# Side-chain swaps in a minibinder against 3-dehydroquinate dehydratase

The target was 3-dehydroquinate dehydratase from Alphaproteobacteria.

Target sequence: MNDILVINGPNLNMFGKREPEIYGADTLADYEAKIDALCSELGKTCGFFQSNHEGELVTVIQNAVRAGTEDAARAIVINAAAYTHTSIAMRDALSLFLGPKIEVHVSNVMKREQFRHQSFISAVCDGIIVGLGVNSYLLAVRAANDLLDQS

Starting binder: GLAELKARLIAVHKSIFQVAEYMSDNGLDDPELFDEVVVFQNAYAALIDKIEDHERNGTGDEGELEAEARALIAEGEALLERLRTRLAELEAQ

Folding the sequences together gives this model.
Amino acid sequence: MNDILVINGPNLNMFGKREPEIYGADTLADYEAKIDALCSELGKTCGFFQSNHEGELVTVIQNAVRAGTEDAARAIVINAAAYTHTSIAMRDALSLFLGPKIEVHVSNVMKREQFRHQSFISAVCDGIIVGLGVNSYLLAVRAANDLLDQS
Amino acid sequence: GLAELKARLIAVHKSIFQVAEYMSDNGLDDPELFDEVVVFQNAYAALIDKIEDHERNGTGDEGELEAEARALIAEGEALLERLRTRLAELEAQ
């Protein structure tokens, strides 16, 4: 069981390998190392999961709900990538998770084309942080930590 | 039935978004077509809300919802074809 589960959607495994002008040079592993260091500083455990497959993302969210299992989590930080804009299935899975949920994006999608502005994820999350690169994740982790400590 | 049509509608919307995203990411812009994608997205979101309300609360008429879904699927498939055609034109330049 992890205090905070960080979920990354499709193509995010390509951080640092493509389009470094847009997403920077850090790899997904570099992101995870920075997030894990912050979680350790806060006295929280972090888990990480990334998939290009919608069904696997749905399943990991469902497993996070089940207390007493290895895959359980107290809070979720999620970057659903393209599925942000299309996945009713992920929205429905997230709605079953009752702990803190924070949506993140590396880029500010609201500065992009209007067809990117719709989100099925945002309405079932407690907060949204966009446009700050790795800091979107780090700020989300701090917020999740505060919410977990308030209970 | 309505569940099958809902699944088809979701799949069409996902395909439209994927093509529009690919075009935009590769600098192959067509603002008028992208505006049509937004119009489709608004109709899609509204109809999904109606279908889900029907599923939870039995609201609306299932036959009418099925007809709306079939019509929107057809509109989406036509939009998808236009997007793919435009993409092919732009890549040929």

All structures and binding outcomes described here were computed, not measured.

## The side facing target Glu54, Ile88 and Phe120

The first variant, K14S in helix 1, was predicted to be neutral. Binder Lys14 had formed a salt bridge with target Glu54, whereas serine only grazed target Thr86. That ion pair apparently added little, and the starting binder remained the template, the best design so far on which each variant was built.

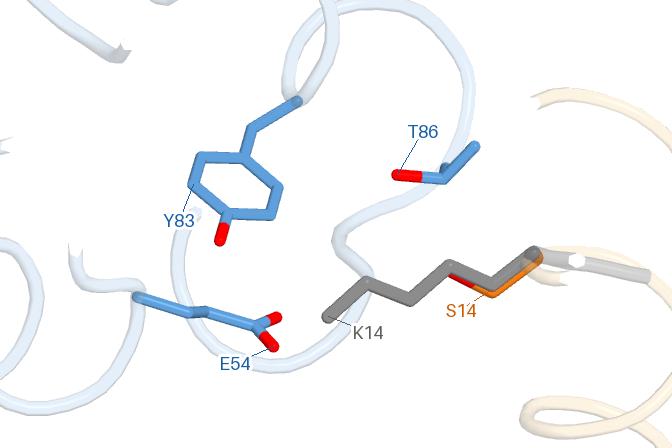
K14S near target Glu54, Tyr83 and Thr86, with the old side chain in gray, the new one in orange and target residues in blue. In every panel, a dashed line is a polar contact in that particular model; the description keeps to bonds found in a majority of the models.

With Y44H in helix 2, the modelled interface improved. Both tyrosine and histidine rested against target Phe120, so the contacts did not explain the gain, though the smaller ring may have fitted more comfortably. This variant became the template.

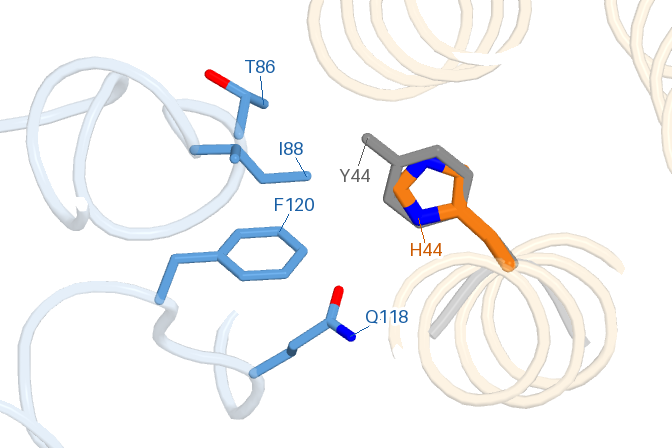
Y44H beside target Thr86, Ile88, Gln118 and Phe120.

## Around target Phe115 and Arg116

E21K+I48V was expected to be a much weaker binder, and it could not be placed reliably on the target. In the template, binder Glu21 paired with target Arg116 and binder Ile48 lay against target Ile88. Lysine would face a like charge and valine would shorten a hydrophobic contact. Repulsion seemed the likelier problem, but neither swap was tested alone.

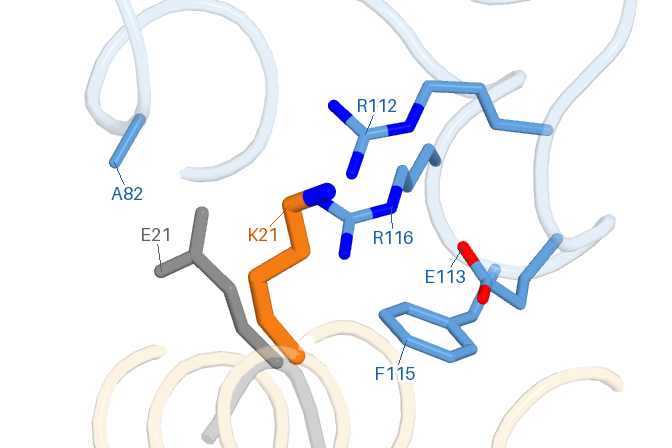
E21K laid onto the template's pose, near target Arg112, Glu113, Phe115 and Arg116.

I10V+S24A, both in helix 1, was predicted to strengthen binding. Binder Val10 kept the contact that isoleucine had made with target Ile88. Binder Ala24 gave up serine's hydrogen bond to target Glu113 but still sat against that residue and target Phe115, while binder Lys6 came near the like charge of target Arg91. A small nonpolar group may suit the Phe115 ring better than a hydroxyl, although the gain could not be assigned to either swap. Both joined His44 in the template.

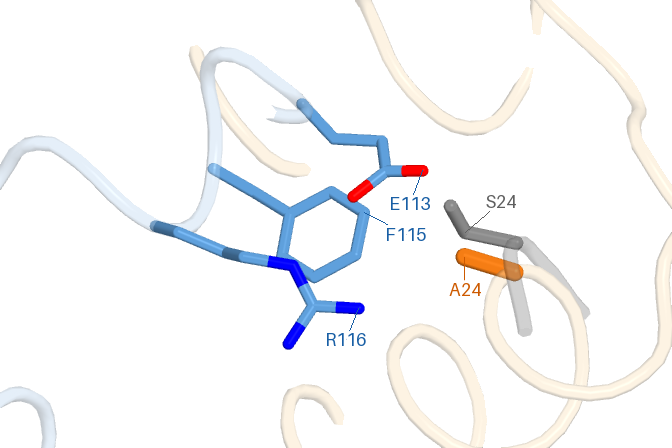
S24A next to target Glu113, Phe115 and Arg116.

F17Y left the modelled interface about as good as before. From the middle of helix 1, binder Phe17 touched target Ala82, His85, Thr86, Phe115 and Arg116. Tyrosine kept all of these and added a hydrogen bond to His85, which perhaps only repaid the cost of taking its hydroxyl out of water. The template retained phenylalanine.

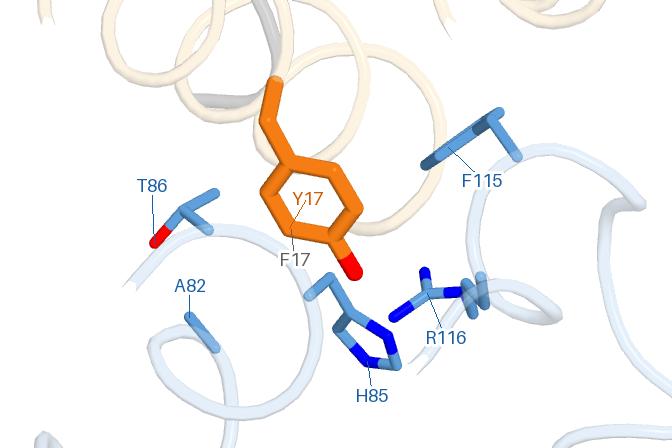
F17Y among target Ala82, His85, Thr86, Phe115 and Arg116.

In helix 2, V37M was predicted to be neutral and was not kept. Methionine leaned on target Phe115 just as valine had, suggesting that there was room for a longer hydrophobic side chain but no reward for it.

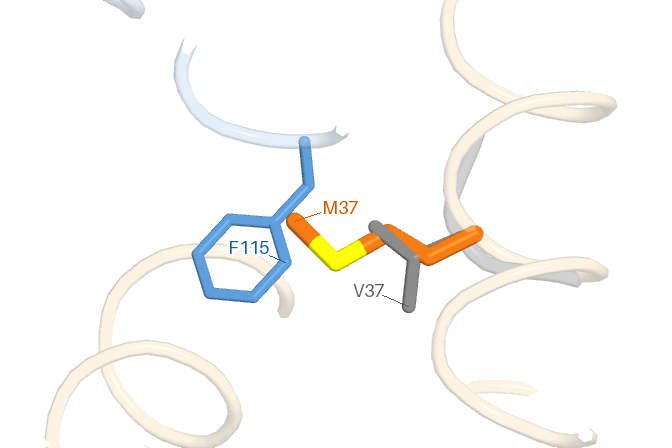
V37M beside target Phe115.

## The binder's loop and the helices flanking it

G27D+P31K made no appreciable difference to predicted binding, and the template stayed as it was. Binder position 27 lay in the loop and position 31 near the start of helix 2. Neither made lasting contact with the target before or after, which probably explained why the new charges were tolerated.

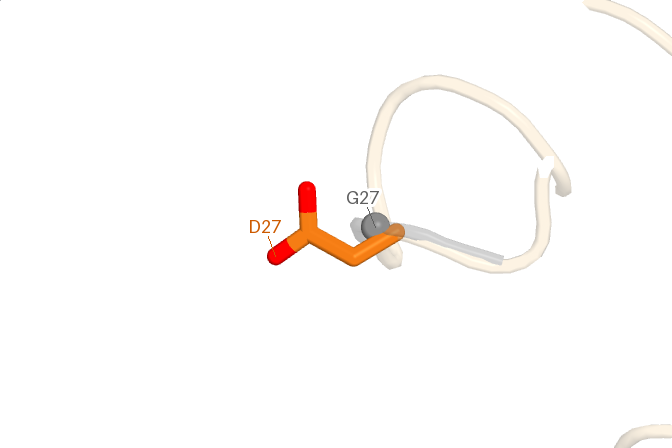
G27D in the binder's loop, with no target residue close enough to be drawn.

A24R was predicted to be strongly deleterious, and no dependable binding pose emerged. Binder Ala24 had nestled against target Glu113 and Phe115. Arginine could in principle pair with that glutamate, but it was probably too large for the space, and target Arg116 was also nearby to repel it.

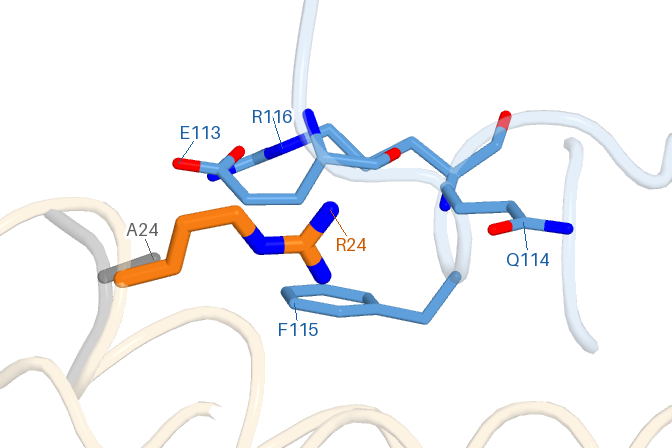
A24R superimposed on the template's pose, with target Glu113, Gln114, Phe115 and Arg116.

The pair A24N+V38F was expected to weaken binding greatly, and its position on the target was uncertain. Binder Ala24 and Val38 had both bordered target Phe115, with Val38 also touching target Gln114. Each swap added bulk around the same ring, so crowding was plausible, though either could have been responsible.

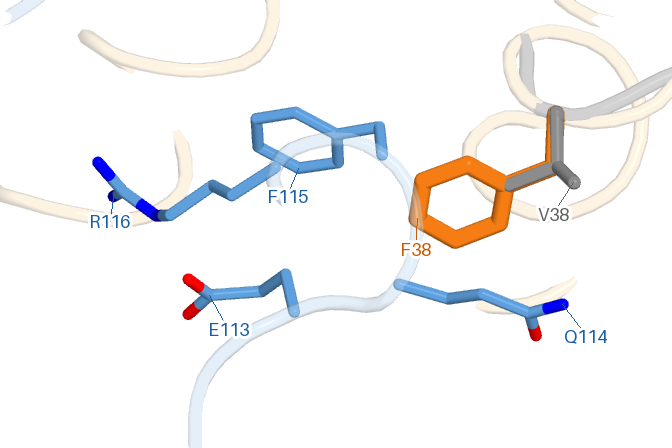
V38F laid onto the template's pose, near target Glu113, Gln114, Phe115 and Arg116.

## Target Phe115 and the outlying charges

With F17W, the modelled interface deteriorated sharply. Tryptophan still reached target Ala82, His85, Thr86 and Phe115, but lost phenylalanine's contact with target Arg116. That modest change hardly explained so large a drop; possibly the bigger indole fitted poorly in a site suited to a single ring.

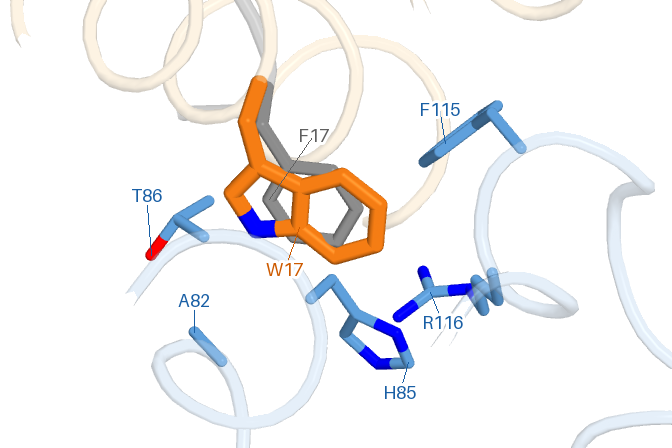
F17W among target Ala82, His85, Thr86, Phe115 and Arg116.

F17Y+E52Q was predicted to be neutral. Binder Tyr17 kept target His85, Thr86 and Phe115 but lost Ala82 and Arg116. In helix 2, the salt bridge from binder Glu52 to target Arg91 gave way to glutamine hydrogen bonds with target Arg91 and Asp92.

Elsewhere, binder Asp49 and Arg56 formed salt bridges with target Arg91 and Asp92 respectively, and binder Ala45 met target Phe120. Binder Val10 left target Ile88, and binder Lys6 moved away from target Arg91. Gains and losses seemed to cancel, and neither swap was adopted.

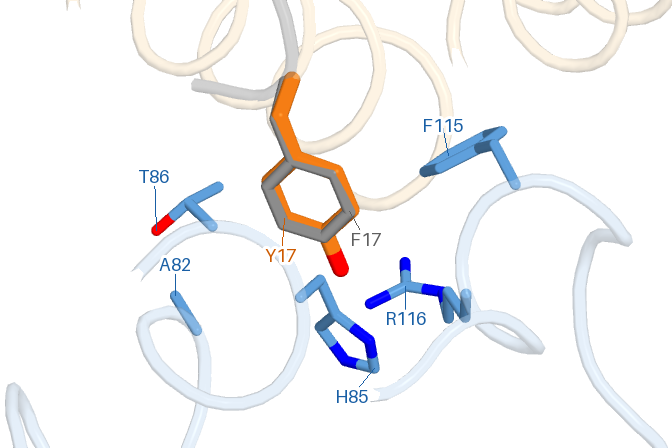
F17Y from the F17Y+E52Q variant, with target Ala82, His85, Thr86, Phe115 and Arg116.

The F34K variant was expected to be a weaker binder. Binder Phe34, early in helix 2, had pressed against target Phe115, while lysine only brushed that ring and target Glu113. Binder Phe17 also lost target Arg116, and binder Glu52 approached the like charge of target Asp92, although binder Asp29 drew away from Glu113. Losing the contact between aromatic rings was probably the main cost.

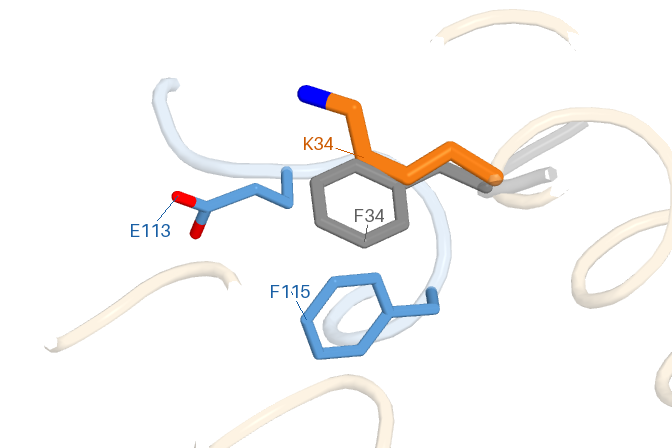
F34K beside target Glu113 and Phe115.

F17Y+D29P was predicted to weaken binding severely, and the complex could not be modelled with confidence. Binder Asp29 had sat in the loop near target Glu113, so removing its negative charge might have looked helpful. Since F17Y alone had been neutral and preserved the ring's contacts, suspicion fell on the proline, which may have distorted the turn between the helices.

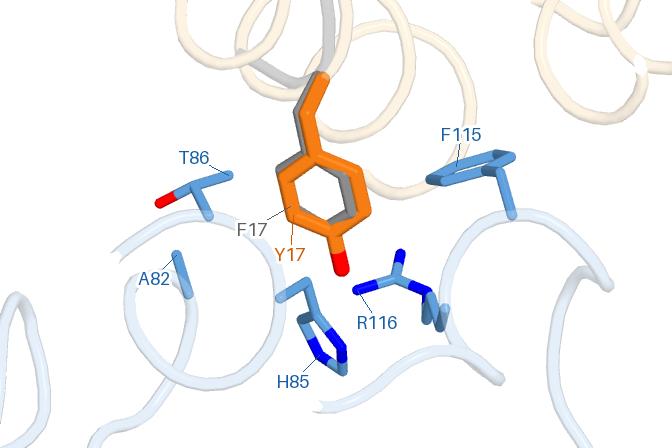
F17Y from the F17Y+D29P variant, laid onto the template's pose near target His85, Thr86 and Phe115.

For A20S+E52Q, the modelled interface deteriorated greatly. Binder Ser20 in helix 1 touched target Phe115 as alanine had, and binder Gln52 traded the salt bridge with target Arg91 for a hydrogen bond to target Asp92. Once again, binder Ala45 and Asp49 picked up target Phe120 and Arg91, while binder Val10 and Lys6 left target Ile88 and Arg91. Because E52Q had been tolerated alongside F17Y, a polar hydroxyl against Phe115 was the likelier cause, though A20S was never tested alone.

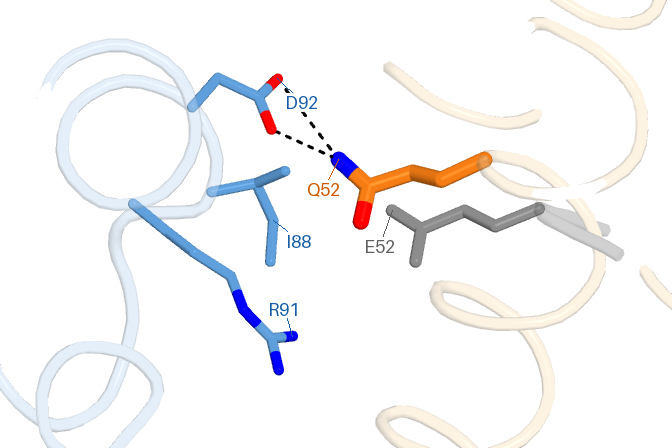
E52Q near target Ile88, Arg91 and Asp92.

E21Y+V38N was expected to be a far weaker binder. Binder Tyr21 lay against target Ala82, His85 and Arg116, but offered the arginine a hydrogen bond in place of a salt bridge. Binder Asn38 kept valine's contacts with target Gln114 and Phe115, now using a polar amide. Binder Phe34 gained target Glu113, while binder Val10 and Phe17 lost target Ile88 and Arg116 respectively. The missing charge, the added polarity beside Phe115, or both could have caused the decline.

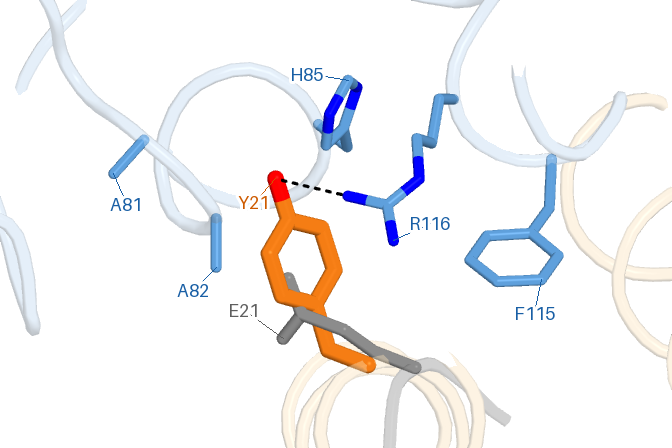
E21Y among target Ala81, Ala82, His85, Phe115 and Arg116.

## The far end of helix 2 and the Glu54 edge of the target

F17Y+E55Q was predicted to be neutral and was not carried forward. Binder Tyr17 preserved phenylalanine's contacts and added the hydrogen bond to target His85, as it had on its own. Binder position 55 had no persistent partner on the target as either glutamate or glutamine.

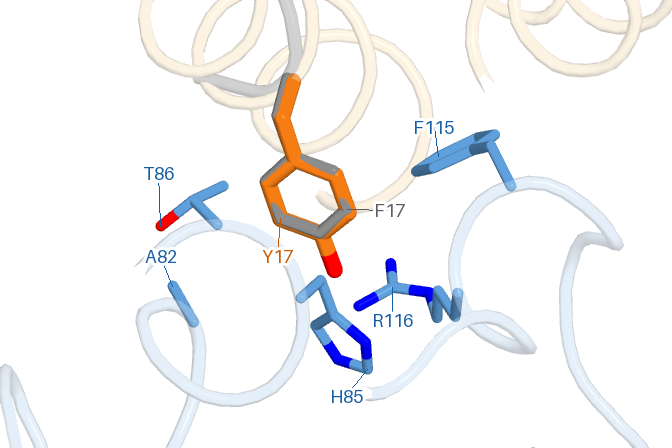
F17Y from the F17Y+E55Q variant, with target Ala82, His85, Thr86, Phe115 and Arg116.

Predicted binding was essentially unchanged by K50R, so the template kept lysine. This swap preserved the positive charge at a helix 2 position where neither side chain consistently reached the target.

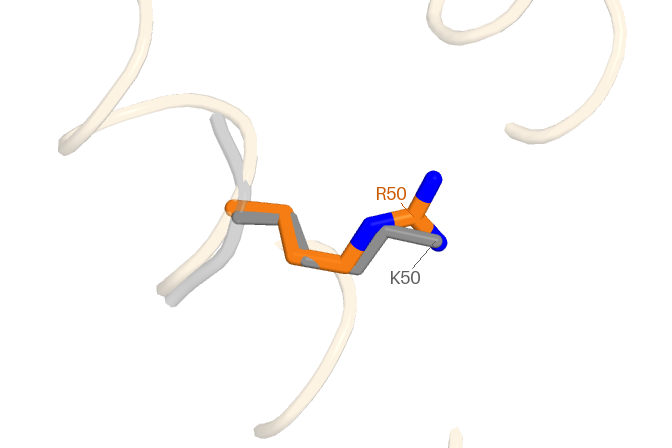
K50R in helix 2, with no target residue near enough to be drawn.

The K14R variant was expected to bind about as well as the template. Arginine maintained the salt bridge with target Glu54 and also lay against target Tyr83, forming a hydrogen bond to it. As serine had been neutral too, this position seemed to contribute little, and the swap was not kept.

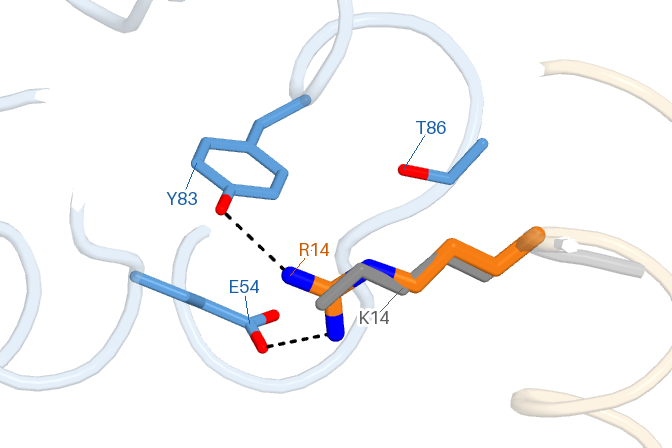
K14R near target Glu54, Tyr83 and Thr86.

## The whole interface

The best design carried I10V+S24A+Y44H. Its interface was modelled with confidence, and it was expected to be a much stronger binder than the starting design.

Final binder: GLAELKARLVAVHKSIFQVAEYMADNGLDDPELFDEVVVFQNAHAALIDKIEDHERNGTGDEGELEAEARALIAEGEALLERLRTRLAELEAQ

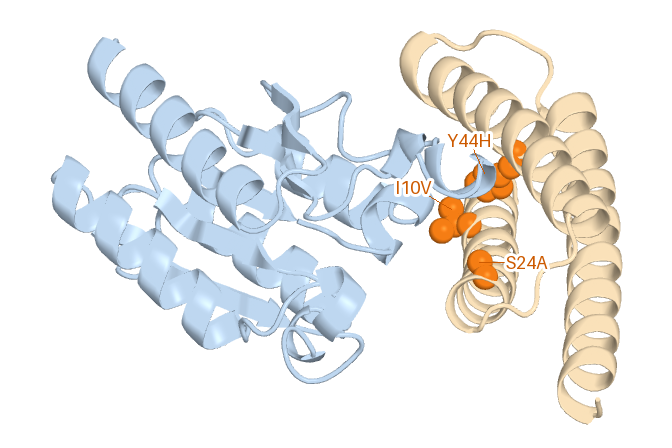
The final complex, with the target in pale blue, the binder in pale orange and the side chains changed by I10V+S24A+Y44H as orange spheres.

The predictions favored a largely nonpolar pocket around target Phe115, built from binder Phe17, Ala20, Ala24, Phe34, Val37 and Val38. The preferred side chains were phenylalanine or tyrosine at 17, alanine at 20 and 24, phenylalanine at 34, valine or methionine at 37, and valine at 38. The evidence for positions 20 and 38 came only from paired swaps.

Around that pocket, the best model placed acidic binder Glu21 and Asp25 against target Arg116, with Asp25 also reaching target Arg112. Binder Gln41 hydrogen-bonded to the backbone of target Phe115 and, like binder Asn42, to target Gln118. Farther along, binder Val10 and Ile48 covered target Ile88, and binder Glu52 paired with target Arg91. Histidine was favored over tyrosine at binder position 44, although it was not among the final model's steady contacts.

The predictions argued against tryptophan at binder position 17, arginine at 24 and lysine at 34. Less directly, they disfavored polar or bulky additions at 20, 24 and 38, loss of the negative charge at 21, and proline at 29. Swaps at position 14 or away from the interface were tolerated but brought no predicted benefit.